Engineer: The target is the phosphocarrier protein HPr from Bacillota.

Target sequence: MEKVFTIKNPAGLHARPATLLVQKASSFPGEITLVKGDKTVNAKSIMGVMSLGIRQGDQVTVVTSGEKEEEALNAIGEILESVLE

Starting minibinder sequence: SFERLERRAVREFRRLVRARRARRGGRAANPEAELSQAILAVFSRADDEVERLPHAELLRILRAIERAYRELQ

Structure prediction before any mutation:
């Protein structure tokens, strides 16, 4: 499954929301990837997620596959679209 | 300074990995998961200084941690 989300956090996906995203992604058994422009990273890798340099207003595609792919898509999307501290 | 934050993060990372290995009685079966879980623990306790770092500096800290992890192997 895949869906595009727009980042609403004014500070972007900095250390804390990036950590939360990776922790949530790691709780799911399937594969989860993030795509921004021509970059694709494993959502279960903090190094990968931080390397995207996600900022407010960026469009990020979440791609999930395997067991619980729909739940994973929704959970990661919620984090990306939230205004997190 | 950035170097102080980097050294502190690496020190905390080593402490966590060593403590977890001591409780387990050895190395983790999945080194990538061990590295990721320890990084998450360090960053979950990060203070405002780390939270405000530019992404490039955060990536430098993560690379320093990855180097430290290779040394623990």
């Amino acid at each position: 499954m895949e869906k595009v989300f727009t980042i609403k956090n004014p500070a972007g996906l900095h250390a804390r929301p990036a950590t939360l995203l990776v922790q949530k992604a790691s709780s799911f058994p399937g594969e989860i990837t993030l795509v921004k422009g021509d970059k694709t990273v494993n959502a279960k890798s903090i190094m990968g997620v931080m390397s995207l340099g996600i900022r407010q207003g960026d469009q990020v595609t979440v791609v999930t596959s395997g067991e619980k792919e729909e739940e994973a898509l929704n959970a990661i999307g919620e984090i990306l679209e939230s205004v997190l501290e | 300074s950035f170097e102080r934050l980097e050294r502190r993060a690496v020190r905390e990372f080593r402490r966590l990995v060593r403590a977890r290995r001591a409780r387990r009685g050895g190395r983790a079966a999945n080194p990538e998961a061990e590295l990721s879980q320890a990084i998450l623990a360090v960053f979950s306790r990060a203070d405002d200084e780390v939270e405000r770092l530019p992404h490039a500096e955060l990536l430098r800290i993560l690379r320093a941690i990855e180097r430290a992890y290779r040394e623990l192997q």

All structures and binding outcomes here are computed predictions, not measurements.

The first step is A46->Y, in a binder loop whose contacts are unknown because the starting design has no reliable placement on HPr. How would you characterise the outcome?

Analyst: Improved binding is predicted, so this becomes the reference, the design that later steps build on and are compared with. Binder Y46 makes no consistent contact with the target, so contacts don't explain the gain.

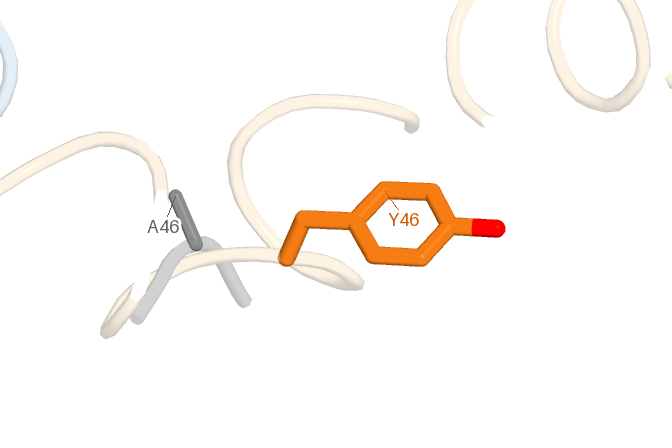
Binder A46->Y, with the old side chain gray and the new one orange; target residues, blue in close-ups, are too distant to appear here. Each close-up shows one of several predicted models, with close polar atoms joined by dashes; the text counts only contacts that most of the models share.

Engineer: Binder L40, in helix 2, rests against target T19, V22 and I46. Is L40->Y affinity-enhancing, affinity-reducing or affinity-neutral?

Analyst: Strongly affinity-reducing, as modelled, and the reference stands. The binder no longer settles into a credible position. The larger ring may be hard to accommodate in the design as it is.

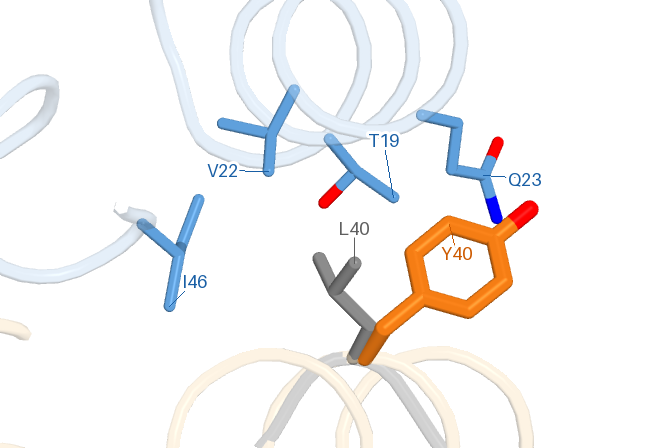
Binder L40->Y, laid onto the earlier design's pose, with target T19, V22, Q23 and I46.

Engineer: Binder E32, in helix 2, grazes target N42 and S45, while E66, in helix 4, lies against target M47. Do E32->L and E66->P together push affinity up or down?

Analyst: Far down, by prediction, so neither is kept. No dependable binding arrangement emerges. Proline lacks a backbone amide hydrogen and could disrupt helix 4, but the two substitutions can't be judged separately.

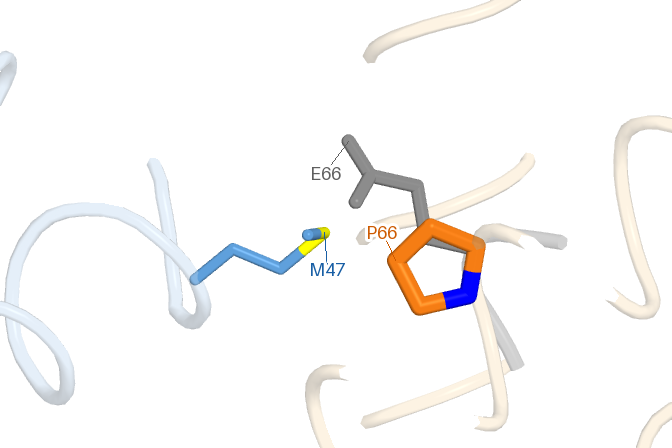
Binder E66->P, with target M47.

Engineer: Binder L62, in helix 4, sits against target M47 and M50. Does L62->R leave affinity intact?

Analyst: No, predicted affinity drops steeply, and the reference keeps leucine. The variant can't be placed with confidence. A charged side chain probably suits these two nonpolar methionines poorly.

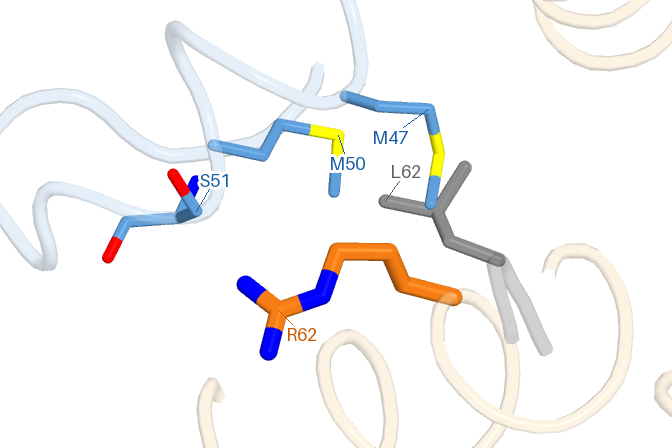
Binder L62->R, with target M47, M50 and S51.

Engineer: Binder S36, in helix 2, hydrogen-bonds to the backbone of target K44 and I46. What is the binding outcome of S36->N?

Analyst: Greatly improved binding is predicted, making this the new reference. N36 bonds to the same backbone stretch and also packs against target S45, while binder F43 gains contact with target I46. The longer amide side chain may fill the space better while still pairing with the backbone.

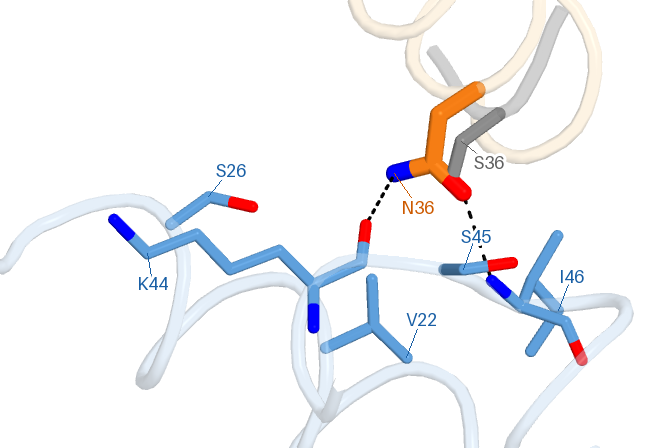
Binder S36->N, with target V22, S26, K44, S45 and I46.

Engineer: Binder L40 still touches target T19, V22 and I46, and binder D47, in helix 3, forms a salt bridge with target R16. How would you categorise L40->R with D47->E?

Analyst: Sharply affinity-reducing in the prediction, so both are discarded. R40 touches target Q23 instead, and E47 keeps the bridge. Target I46 gains binder N36 but loses F43, and the binder also loses D48's salt bridge to target R16 and E51's backbone hydrogen bond to target H14. Arginine may suit leucine's largely nonpolar patch badly, though either substitution could be responsible.

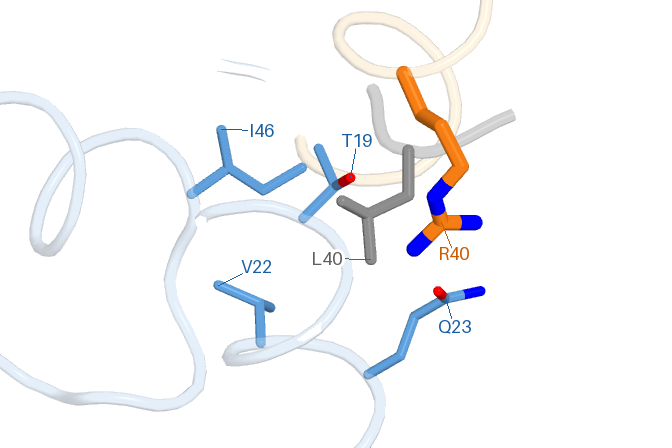
Binder L40->R, with target T19, V22, Q23 and I46.

Engineer: Next, L40->Y is paired with V50->I. Binder L40 has the same partners, and V50, in helix 3, only brushes target H14 and A15. Which way does affinity move?

Analyst: Up, as computed, and both enter the reference. Y40 lies against target T19, Q23 and I46, and I50 makes a backbone hydrogen bond to target H14. Binder E32, N36 and I39 gain packing with target S45, I46 and M47 respectively, although binder D48 loses its bridge to target R16. Tyrosine fares badly in step 2, so its effect seems to depend on context, perhaps binder N36, I50 or both.

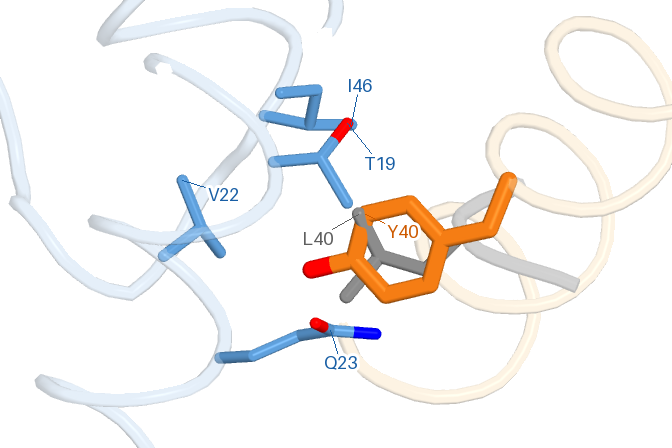
Binder L40->Y, with target T19, V22, Q23 and I46.

Engineer: In binder helix 4, L62 touches target M47 and M50, while I65 has no lasting target contact. Is affinity intact after L62->M and I65->M?

Analyst: Predicted affinity actually increases, and both are carried forward. M62 keeps both methionine contacts and adds target I46, while M65 stays out of regular contact. Binder L59 gains target S51, and binder F43 loses target I46. Flexible methionine may mould itself to this nonpolar patch, but the credit belongs to the pair.

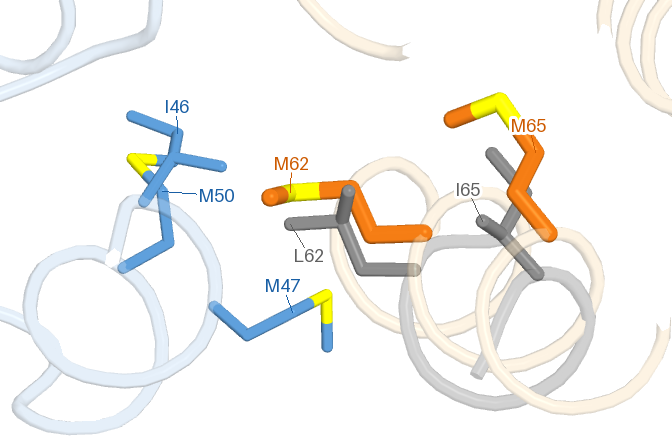
Binder L62->M and I65->M, with target I46, M47 and M50.

Engineer: Binder Y40 now covers target T19, V22, Q23 and I46. Characterise the outcome of Y40->A.

Analyst: Impaired binding is predicted, so tyrosine stays. Alanine only skims target T19 and Q23, and binder L59 loses target S51. A methyl group is probably too small to cover this surface.

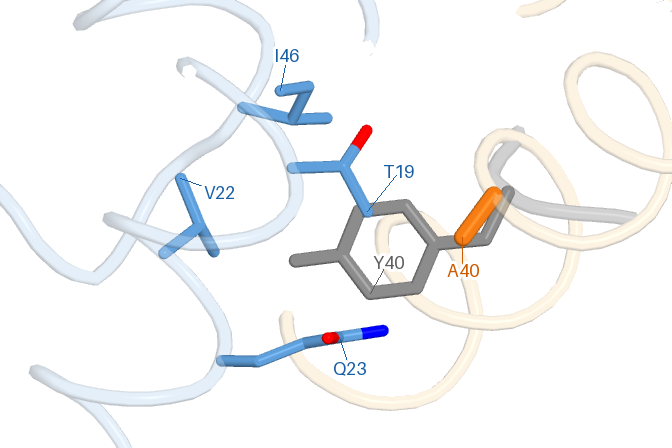
Binder Y40->A, with target T19, V22, Q23 and I46.

Engineer: Binder H55, in helix 4, hydrogen-bonds to the backbone of target M50 and nestles against M50 and G53. Which category does H55->I fall into?

Analyst: Strongly affinity-reducing, by prediction, and the reference is unchanged. I55 holds no stable contact with the target. Isoleucine's side chain can't hydrogen-bond, and its branched shape may fit poorly where the flat ring sits.

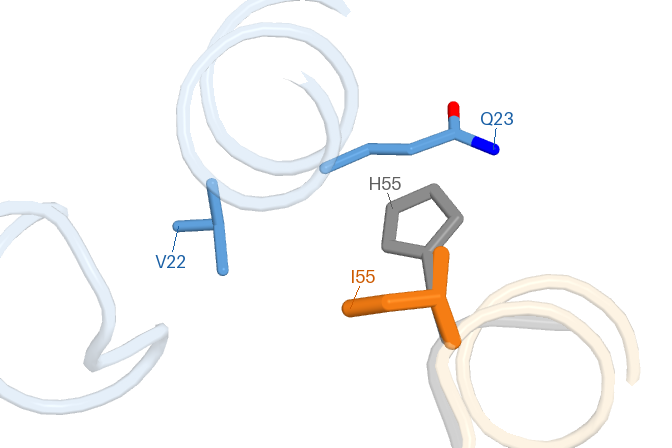
Binder H55->I, with the old binder laid onto the new pose and target V22 and Q23 drawn.

Engineer: Binder N36 bonds to the backbone of target K44 and I46 and packs against I46. Binder M62 meets target I46, M47 and M50. Do N36->D and M62->L raise or lower affinity?

Analyst: They lower predicted affinity greatly, and neither is adopted. The complex has no trustworthy arrangement. Earlier references accommodate L62, so suspicion falls on aspartate, which is charged and lacks asparagine's hydrogen-bond donor, but this step doesn't isolate it.

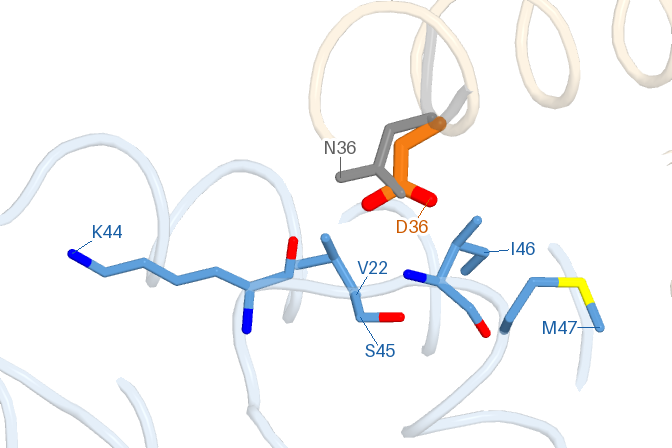
Binder N36->D, laid onto the earlier design's pose, with target V22, K44, S45, I46 and M47.

Engineer: Binder E51, in helix 3, hydrogen-bonds to the backbone of target R16. Does E51->H preserve affinity?

Analyst: Yes, modelled affinity is about the same, and the reference keeps E51. H51 hydrogen-bonds to target R16, packs against it, and makes a backbone hydrogen bond to target H14. These contacts may compensate for the original bond, suggesting that a negative charge is dispensable here.

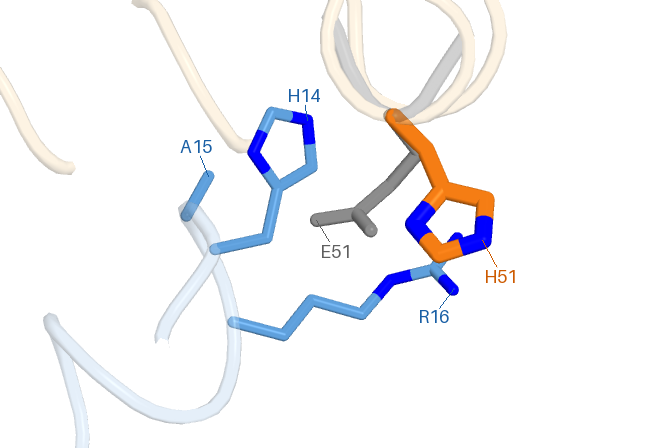
Binder E51->H, with target H14, A15 and R16.

Engineer: Now N36->D comes with M62->Q. Binder N36 again starts at the backbone of target K44 and I46, and binder M62 against target I46, M47 and M50. What happens to binding?

Analyst: It is predicted to be severely impaired, so the reference holds. No convincing bound position appears. Aspartate may upset the backbone pairing, and glutamine brings a polar amide to a nonpolar patch; either or both could matter.

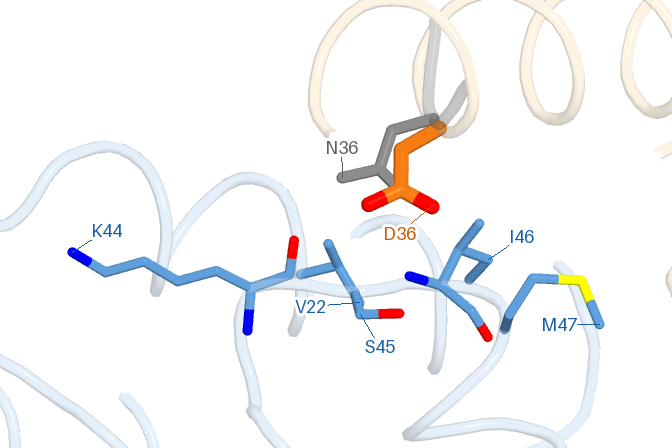
Binder N36->D, overlaid on the earlier design's pose, beside target V22, K44, S45, I46 and M47.

Engineer: Binder Y40 spans target T19, V22, Q23 and I46. Is Y40->I enhancing, reducing or neutral for affinity?

Analyst: Affinity-reducing, as computed, so Y40 remains. Isoleucine touches the same residues, and the binder gains packing from N36 to target S45 and from F43 to target I46, plus D48's bridge to target R16. However, binder E32 loses its hydrogen bond to target N42 and its packing with S45, and binder L59 loses target S51. The smaller side chain may seat the binder differently.

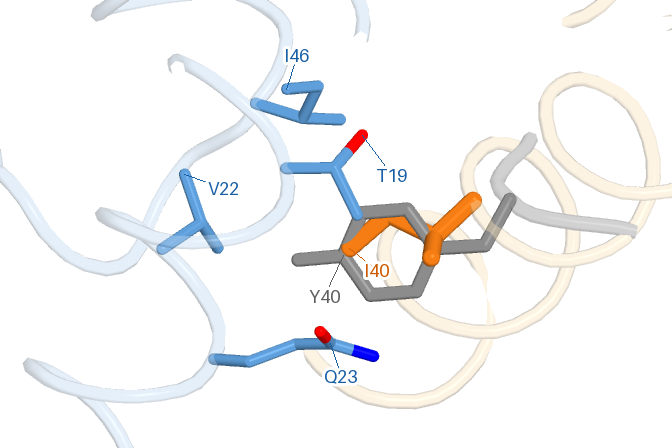
Binder Y40->I, with target T19, V22, Q23 and I46.

Engineer: In binder helix 4, L58 leans on target A15 and M50, and M62 on target I46, M47 and M50. Do L58->Q and M62->V send affinity up or down?

Analyst: A long way down in the prediction, and both are dropped. Q58 trades its packing for a hydrogen bond to the backbone of target A15, and V62 misses target I46. Binder F43 gains target M50, but binder N36, I39 and H55 lose packing with target I46, M47 and G53 respectively. Together, the substitutions probably thin out the nonpolar contact.

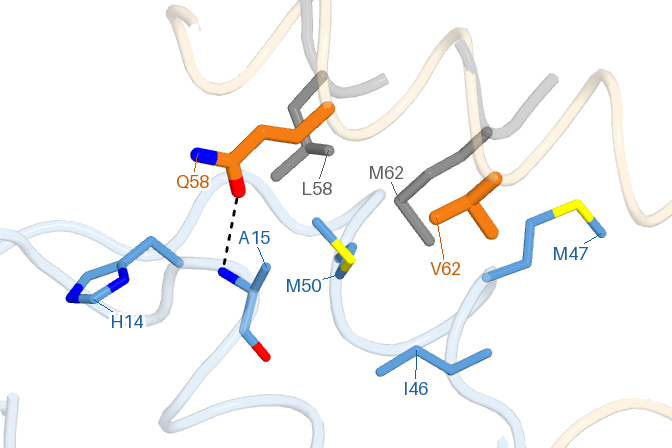
Binder M62->V and L58->Q, with target H14, A15, I46, M47 and M50.

Engineer: Binder L59, also in helix 4, touches target M50 and S51, beside M62's patch of target I46, M47 and M50. Does affinity hold with L59->I and M62->Y?

Analyst: No, expected affinity falls sharply, and the reference stays. The binder's placement becomes uncertain. A rigid ring at 62 may crowd the patch, or isoleucine's branching near the backbone may disturb the helix's fit.

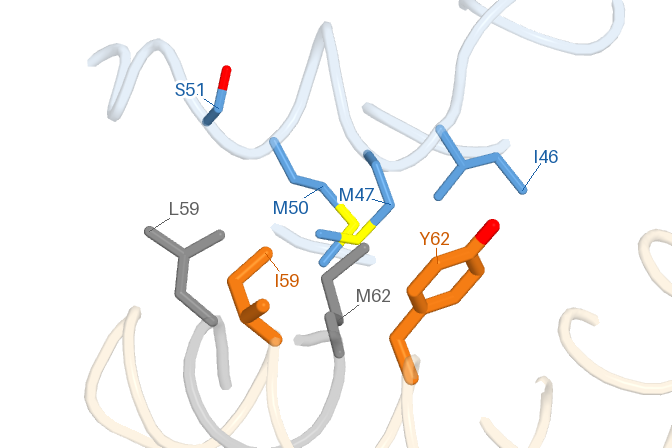
Binder M62->Y and L59->I, with target I46, M47, M50 and S51.

Engineer: Binder E51 still bonds to the backbone of target R16. How would you characterise E51->Y?

Analyst: Binding is predicted to be impaired, so glutamate is retained. Y51 rests against target A15 and R16 without a hydrogen bond, and binder F43 loses target A15. Since glutamate and histidine both hydrogen-bond here, packing alone seems an inadequate replacement.

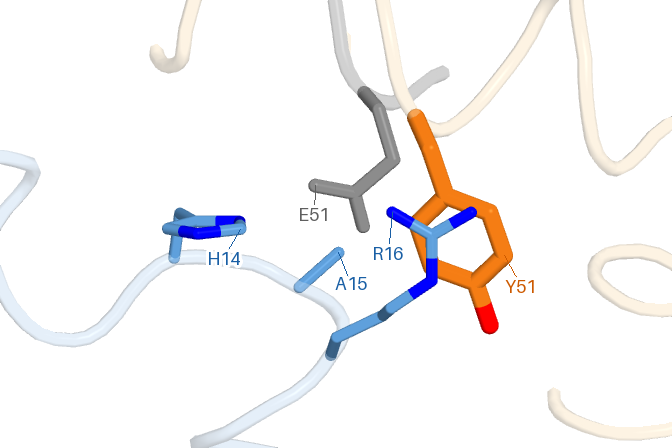
Binder E51->Y, with target H14, A15 and R16.

Engineer: Binder D47 forms a salt bridge with target R16, and L53, in a binder loop, makes a backbone hydrogen bond to target H14. Categorise D47->E with L53->A.

Analyst: Heavily affinity-reducing, as modelled, and neither is kept. E47 loses the bridge and merely grazes target M47, A53 has no persistent contact, and binder H55 loses target G53. Glutamate can form that bridge, as step 6 shows, so its length isn't a full explanation. Leucine may help hold the loop in shape, but the effects aren't separated.

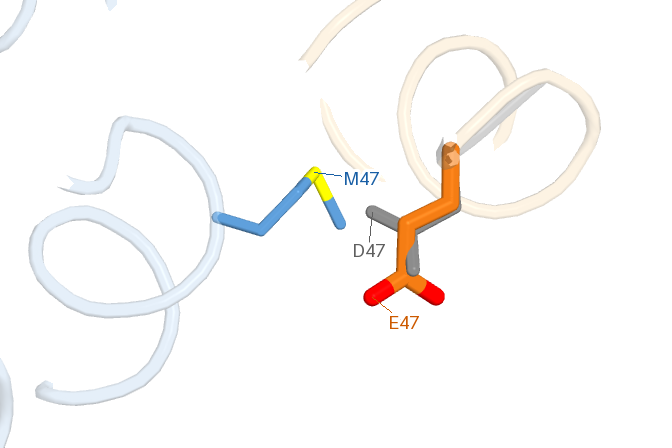
Binder D47->E, with the old binder laid onto the new pose and target M47 drawn.

Engineer: Which design comes out best overall?

Analyst: The reference from step 8, carrying S36->N, L40->Y, A46->Y, V50->I, L62->M and I65->M. It is predicted to bind far better than the start, with a confidently modelled interface.

Its sequence: SFERLERRAVREFRRLVRARRARRGGRAANPEAELNQAIYAVFSRYDDEIERLPHAELLRIMRAMERAYRELQ

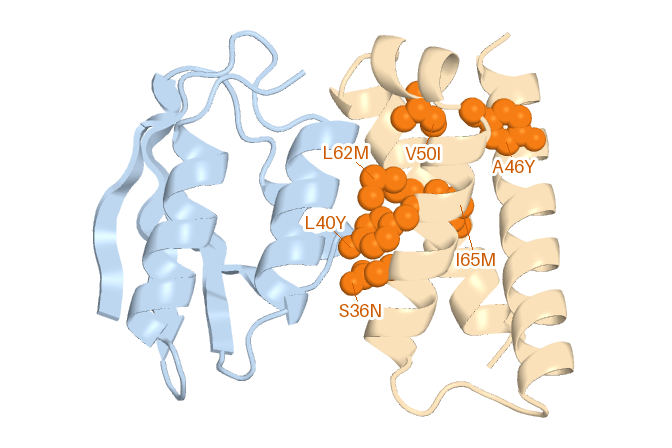
The whole final complex, with the target pale blue, the binder pale orange and side chains that differ from the start as orange spheres.

Engineer: What does this target want from a binder?

Analyst: The predictions favor nonpolar coverage of target I46, M47 and M50, bordered by hydrogen bonds. Binder I39, L58, L59 and a flexible M62 supply that coverage. Asparagine at binder 36 and histidine at 55 bond to the target's backbone, and single substitutions support both. At binder 40, tyrosine does better than alanine or isoleucine with N36 and I50 present. Near target R16, the favored design has a salt-bridging aspartate at 47 and a hydrogen-bonding glutamate at 51, where histidine does about as well.

The predictions argue against arginine at binder 62, isoleucine at 55 and tyrosine at 51. Evidence from paired substitutions is less certain, but it counsels caution with aspartate at 36, arginine at 40, glutamate at 47, alanine at 53, glutamine at 58, polar, short or aromatic residues at 62, and proline within helix 4.